A tryptophan, flanked by cysteines and a phenylalanine on one hand and basic side chains on the other, marks the binding site on this GFA family protein from Pseudomonadota. Its partner here is a helical minibinder of 76 residues. The structures and binding effects described are plausible, but all are computed rather than measured.

Target sequence: MPNENGGSGGCLCGGVHYRVDGRLADVGACHCGQCRKTTGHYFAATSCDRSALTFEADETLAWYQSSAGARRGFCSRCGASLFWERNDSGKIDILAGTLDQPTGLKMTNHIYVDDKGDYYDITDGLPQYGQYR

Starting binder: GNPGNYSREDFERILERMLELAREMDIDIGMELNQFQNDMDETDDPEEQQRIIRAALRSLEELMEEYEERLRELQQ

Here is the predicted structure of the unmutated complex.
């Protein structure tokens, strides 16, 4: 079930601290090459309306335009990967591991498993998609 | 579909073409494709569906332009 009330989170060092006031989607995992390189494993993220996300601290927030159409947010001080955002979509993905617990969230699916790292198996029984849903 | 009114089949074909081009260019667009699919799944409003399909078509057109530019650079 989606989290209707939101939550808060941030990076390791405190240079980025955010709050979501609104619905957080179920967590989806992306195993593509960009997601692997930016997180060191796979990208497990919730999503919300961008307007529901506010920052209590953003001193160290930095962005990398990872494709023509999307950018990835991270902490420039501690290196924590935090966000993915498609240009002008009105939505933002948030790495679930950066949320303060309890999150009230569940992982529900895996995408881009065709490019998955070769050092693990997915055994949770959730739907797997080779490329996208 | 026609240019002013796209079907769900048109949408699926647009996404497939985007994936084909991305593979040719060796770039990852899985997050973008997944978001388009999620957006379509979240609405039953025909007008909103048309807006999503047109956004996907614009993304395809941008990808086609990027592919053509890479081909021109290789010819140098």
């Amino acid at each position: 079930m989606p989290n209707e009330n939101g939550g808060s989170g941030g990076c390791l060092c405190g240079g980025v601290h955010y709050r979501v006031d609104g619905r957080l989607a179920d967590v989806g995992a992306c195993h593509c090459g960009q997601c692997r390189k930016t997180t060191g494993h796979y990208f497990a993220a919730t999503s919300c309306d961008r307007s529901a996300l506010t920052f209590e601290a953003d001193e160290t927030l930095a962005w990398y335009q990872s494709s023509a159409g999307a950018r990835r947010g991270f902490c420039s001080r501690c290196g924590a990967s935090l966000f993915w955002e498609r240009n002008d979509s009105g939505k933002i993905d948030i790495l679930a591991g950066t949320l303060d617990q309890p999150t009230g969230l569940k992982m529900t699916n895996h995408i881009y498993v065709d490019d998955k790292g070769d050092y693990y198996d997915i055994t949770d029984g959730l739907p797997q998609y080779g490329q996208y849903r | 579909g026609n240019p002013g009114n796209y079907s769900r089949e048109d949408f699926e074909r647009i996404l497939e073409r985007m994936l084909e081009l991305a593979r040719e260019m060796d770039i990852d667009i899985g997050m973008e494709l997944n978001q388009f699919q999620n957006d379509m799944d979240e609405t039953d409003d025909p007008e909103e569906q048309q807006r999503i399909i047109r956004a996907a078509l614009r993304s395809l057109e941008e990808l086609m332009e990027e592919y053509e530019e890479r081909l021109r650079e290789l010819q140098q």

The binder's second helix supplies most of the interface, setting Met31 against the target's Trp84. The first helix meets the target's tail at Gln131 and Tyr132.

## Step 1: E42R

E42R scores below the starting design and is dropped. In the binder's second helix, Glu42 forms a salt bridge with target Lys91. Arginine would put like charges together, which may explain why the variant cannot be placed with confidence.

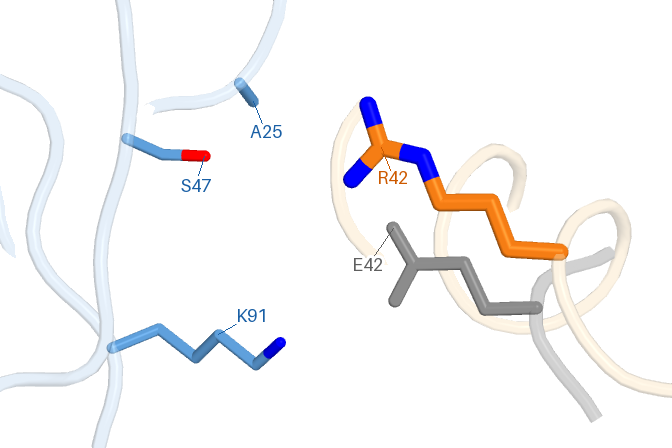
E42R near target Lys91, with the old side chain gray, the new one orange and target residues blue. Each close-up shows one of several predicted models, with close polar atoms joined by dashes; only those that persist from model to model count as bonds in the text.

## Step 2: D28N/M31L/N34Q

By the model, D28N/M31L/N34Q is far less likely to bind than the start. The binder's loop residue Asp28 hydrogen-bonds to target Gln34, Met31 occupies a pocket of target Cys30, Cys35, Phe43 and Trp84, and Asn34 touches target Ile111. Each substitution is conservative, yet together they leave no reliable pose, and none can be singled out.

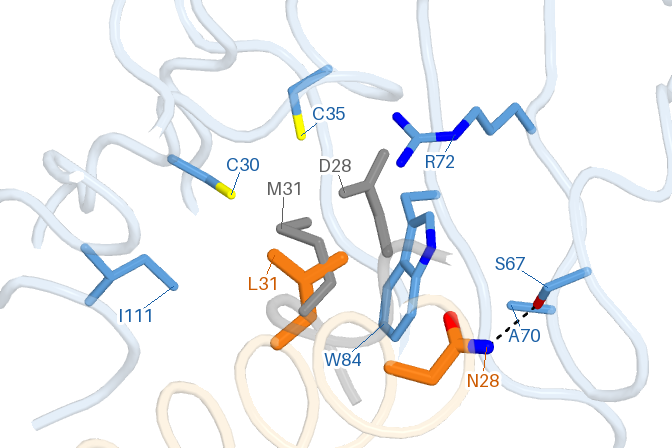
M31L and D28N, with target residues including Cys30, Cys35 and Trp84.

## Step 3: L33F/N34L/F36Y

L33F/N34L/F36Y scores far below the start. The original second-helix residues rest on target Tyr132, Ile111 and Arg86, respectively. Added bulk or the loss of an amide may disturb this fit, but the variant's placement is too uncertain to tell.

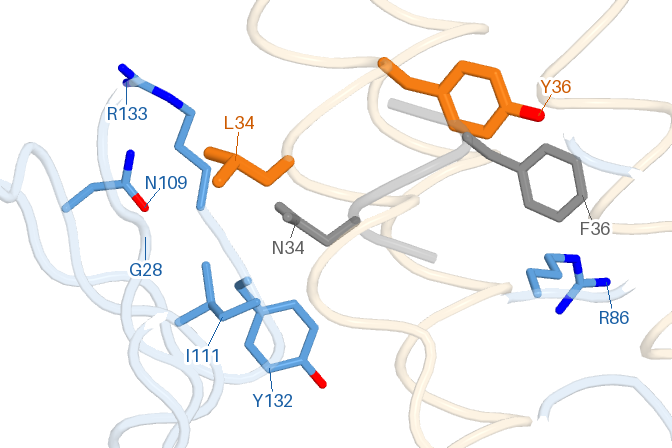
N34L and F36Y, with target residues including Arg86, Ile111 and Tyr132.

## Step 4: Q35S

Q35S scores above the start and becomes the best design so far. Binder Gln35 lies against target Arg86 and hydrogen-bonds to it. Serine preserves these interactions, adds a backbone hydrogen bond to Arg86 and touches target Trp84. The shorter side chain probably lets the second helix settle closer. Nearby, binder Glu32 trades contact with target Arg86 for Ala70.

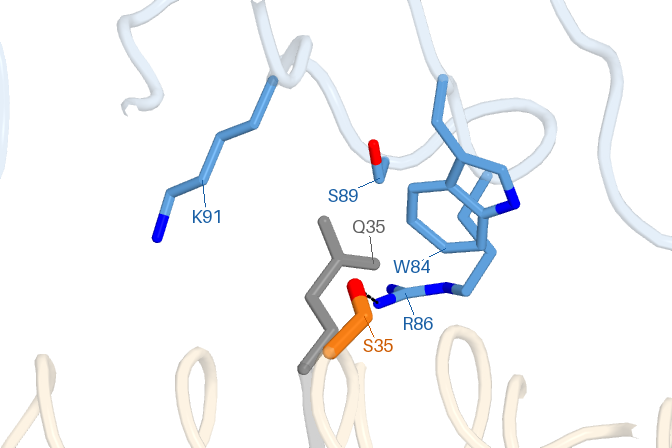
Q35S beside target Trp84 and Arg86.

## Step 5: L19R/E32A/E42D

With L19R/E32A/E42D, the binder scores far below the best design so far. Arg19 only grazes target Gln131, where leucine sits snugly. Ala32 gives up the hydrogen bond to target Ser67 and most of the packing against Ala70 and Trp84, while Asp42 still pairs with target Lys91. The losses at 19 and 32 seem the likelier causes.

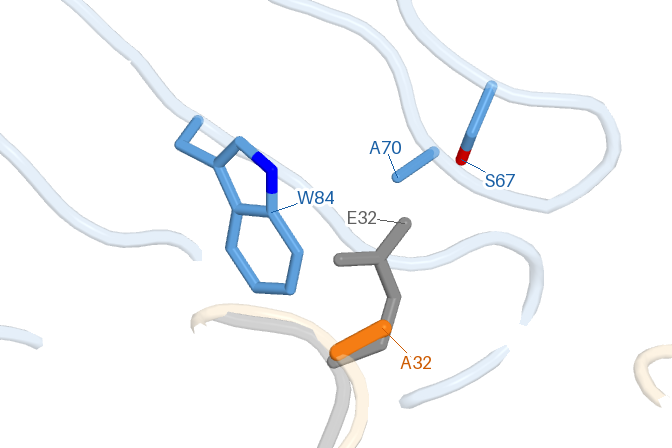
E32A beside target Ser67, Ala70 and Trp84.

## Step 6: D28M/N34F/F36Q

The model rates D28M/N34F/F36Q far less likely to bind. It removes the loop's carboxylate beside target Cys32, Gly33 and Gln34, adds a ring near target Ile111 and takes one away from target Arg86. No dependable pose emerges to separate these effects.

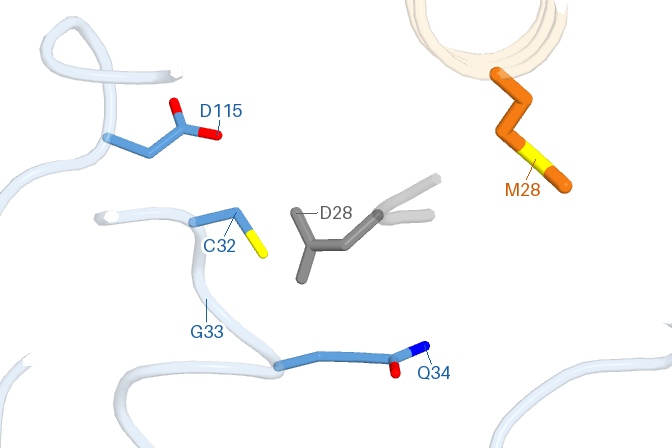
D28M laid onto the earlier design's pose, with target Cys32, Gly33, Gln34 and Asp115.

## Step 7: M31D/L33I/N34W

M31D/L33I/N34W scores far below the Q35S design. Binder Asp31 gains a salt bridge to target Arg72 and still touches Trp84, but abandons Cys30, Cys35 and Phe43. Ile33 stays on target Tyr132, and Trp34 meets target Ile111 and Tyr129. Replacing the pocket's hydrophobic occupant with a charge plausibly costs more than the new contacts repay, though that substitution is not tested alone.

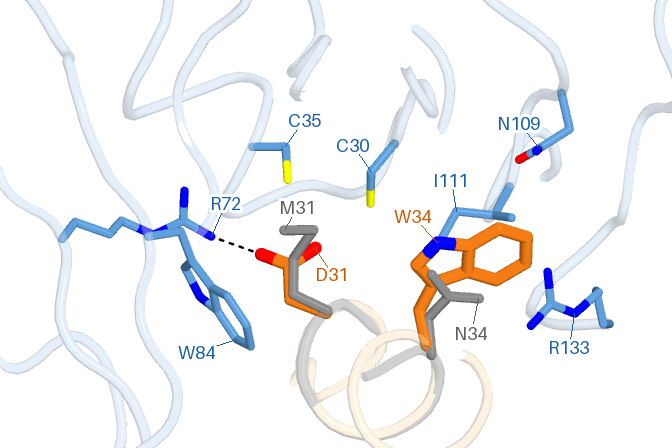
M31D and N34W, with target residues including Arg72, Trp84 and Ile111.

## Step 8: R23G/L33S/D41F

Binding is far less likely, by the model, after R23G/L33S/D41F. Binder Arg23's hydrogen bond to target Gln131 disappears, Ser33 hardly reaches target Tyr132, and Phe41 offers nothing steady in place of the salt bridge to target Arg133. All three loosen contacts with the tail, and glycine may also destabilize the first helix.

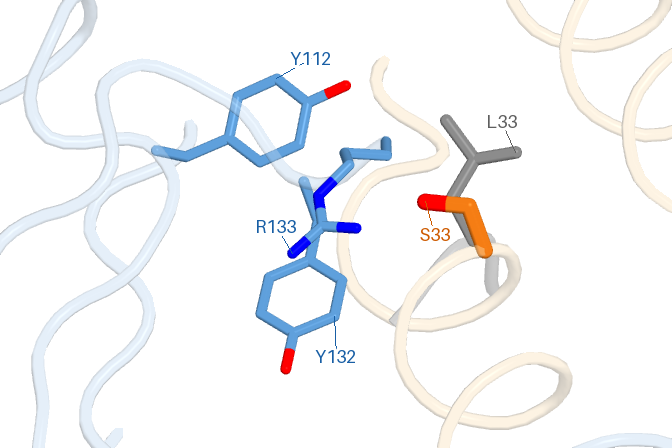
L33S with target Tyr112, Tyr132 and Arg133.

## Step 9: L15A/E16L/R23K

L15A/E16L/R23K, all in the first helix, scores below the best design so far. Ala15 largely loses leucine's contact with target Tyr132, and Lys23 does not reproduce arginine's hydrogen bond to target Gln131. Position 16 is marginal with either side chain, so the shortening at 15 and 23 is the more probable cause.

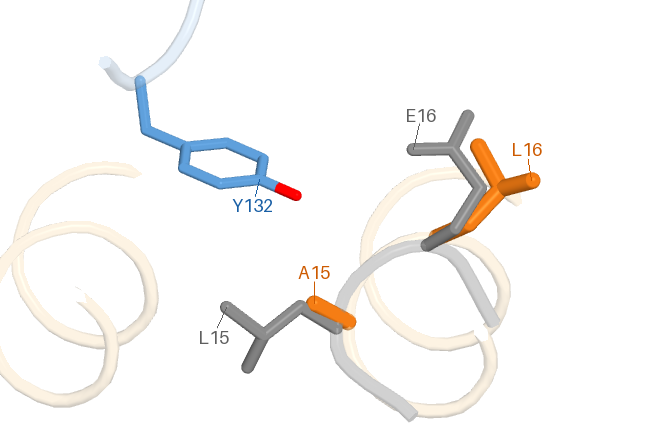
L15A and E16L near target Tyr132.

## Step 10: E32D/D39E/E62M

E32D/D39E/E62M scores far below the best design so far. Binder Glu32 hydrogen-bonds to target Ser67, Asp39 pairs with target Arg86 and Lys91, and Glu62, in the third helix, skims target Ala68. The swaps between acids preserve charge but alter reach, which may matter, although the variant has no trustworthy pose to confirm it.

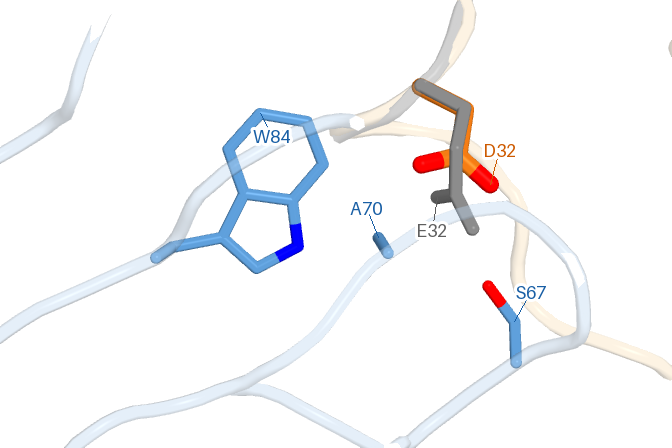
E32D laid onto the earlier design's pose, with target Ser67, Ala70 and Trp84.

## Step 11: L19E/E20Q/N34Q

By the model, L19E/E20Q/N34Q is more likely to bind, and it is carried forward with Q35S. Binder Glu19 hydrogen-bonds to target Gln131 and leans on Tyr132. Binder Gln34, a methylene longer than asparagine, keeps target Ile111 and extends to Tyr132 and Arg133, hydrogen-bonding to the latter's backbone. Position 20 makes no lasting contact either way. The new bonds to the tail appear to outweigh the loss of binder Asp41's salt bridge to Arg133.

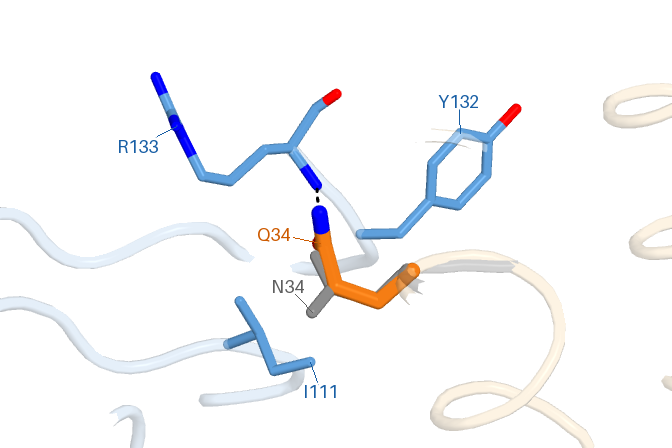
N34Q with target Ile111, Tyr132 and Arg133.

## Step 12: E32F

E32F scores far below the new best design so far. Glutamate's hydrogen bond to target Ser67 and its packing against Ala70 and Trp84 vanish, and the binder adopts a different pose with Phe32 on target Arg86. The spot apparently suits a flexible hydrogen-bond acceptor better than a bulky ring.

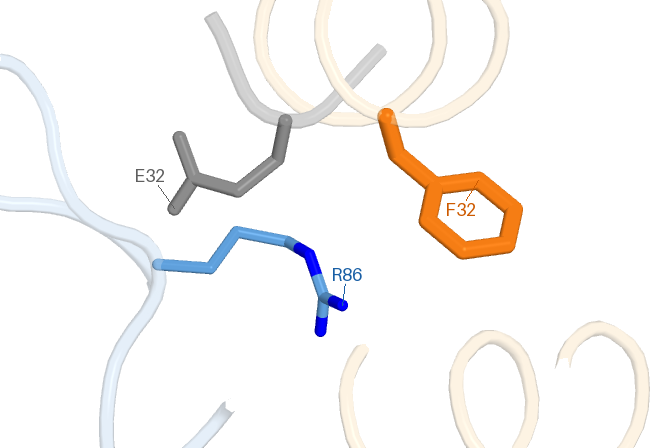
E32F and target Arg86, with the old binder laid onto the new pose.

## Step 13: E19Q/M31L/E62V

E19Q/M31L/E62V scores above the best design so far and replaces it. Binder Gln19 hydrogen-bonds to target Tyr112 instead of Gln131, nestling against both and Tyr132. Leu31 keeps methionine's pocket contacts, and Val62 remains peripheral. Position 19 shows the clearest structural gain, but the credit belongs to the set. M31L and N34Q are now both accepted, which casts suspicion on D28N in step 2, albeit in a different background.

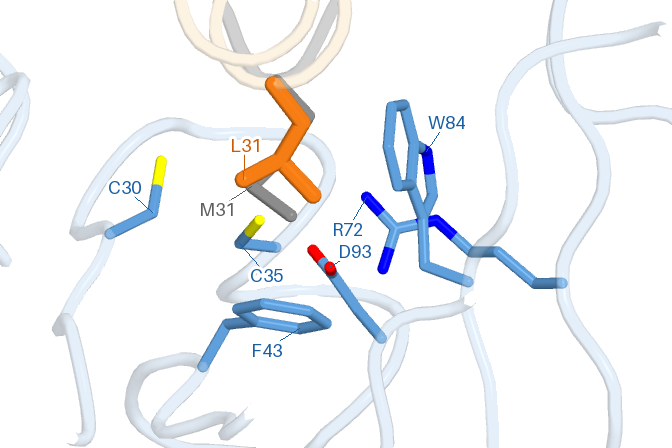
M31L, with target residues including Cys30, Cys35, Phe43 and Trp84.

## Step 14: E42D

E42D scores about level with the best design so far and is not adopted. Either acid forms the salt bridge to target Lys91. Taken with E42R, this suggests that charge matters more than length here.

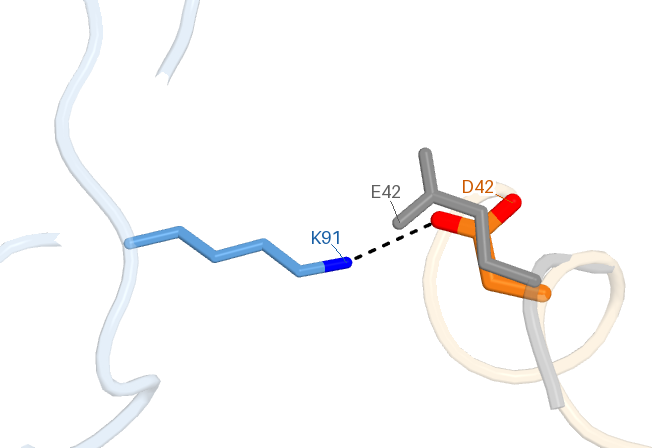
E42D beside target Lys91.

## Step 15: L31F

L31F makes binding less likely by the model, so leucine stays. The ring touches target Cys30, Phe43, Trp84 and Asp93 but misses Cys35, and binder residues 19, 28 and 32 each lose some of their packing. Phenylalanine may be too large to enter without nudging the binder aside.

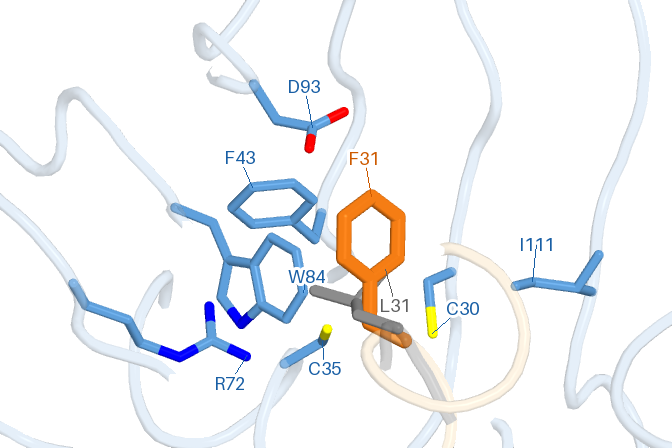
L31F, with target residues including Cys35, Phe43, Trp84 and Asp93.

## Step 16: L15F

L15F scores far below the best design so far. Both side chains lie against target Tyr132, but with phenylalanine, binder Gln19 loses its hydrogen bond to target Tyr112 and its packing against Tyr112 and Gln131. The harm seems indirect, with the ring disturbing a neighbour one helical turn away.

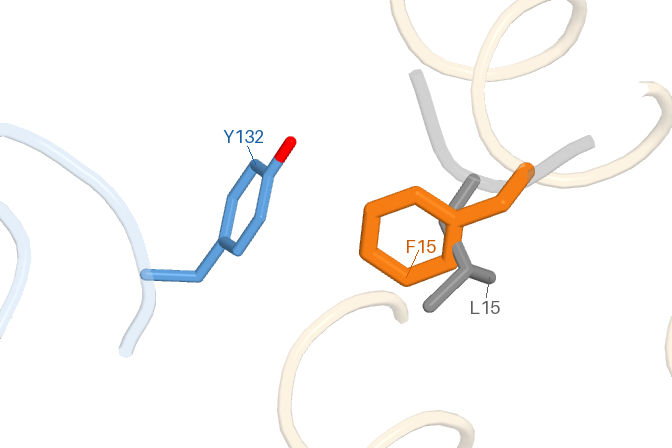
L15F beside target Tyr132.

## What the target wants

The best design overall comes from step 13. It carries L19Q/E20Q/M31L/N34Q/Q35S/E62V, scores far above the start and has a confidently predicted interface.

Final binder: GNPGNYSREDFERILERMQQLAREMDIDIGLELQSFQNDMDETDDPEEQQRIIRAALRSLEVLMEEYEERLRELQQ

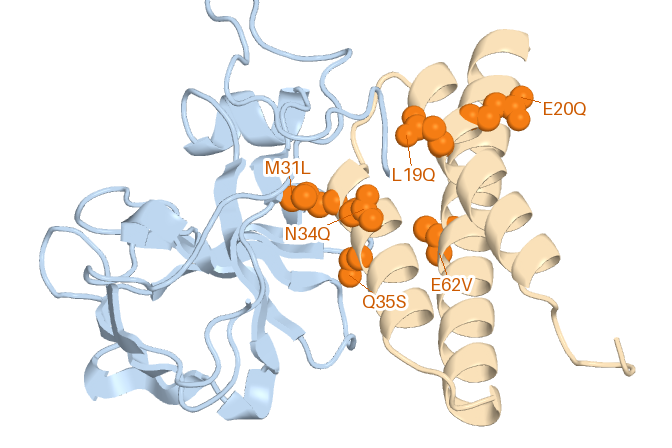
The final complex, with the target pale blue, the binder pale orange and side chains that differ from the start as orange spheres.

At the centre, the predictions favor an aliphatic side chain at binder position 31 for the Trp84 pocket, a small serine at 35 against target Trp84 and Arg86, and glutamate at 32 to reach target Ser67. Acids at 39 and 42 complement target Arg86 and Lys91, with either length tolerated at 42. Binder Asp28 and Phe36 are worth keeping, though they are only ever changed alongside other residues.

Along the target's tail, the predictions favor leucines at binder positions 15 and 33 against Tyr132, and glutamines at 19 and 34 to hydrogen-bond with target Tyr112 and the Arg133 backbone. Binder Gln37 and Asn38 also hold Arg133, while Arg23 ends up paired with target Asp115.

The predictions disfavor phenylalanine at 15, 31 or 32 and a positive charge at 42. Less certainly, since the evidence comes from combined substitutions, they also argue against an acid at 31 and shortened side chains at 15, 23, 32 or 33.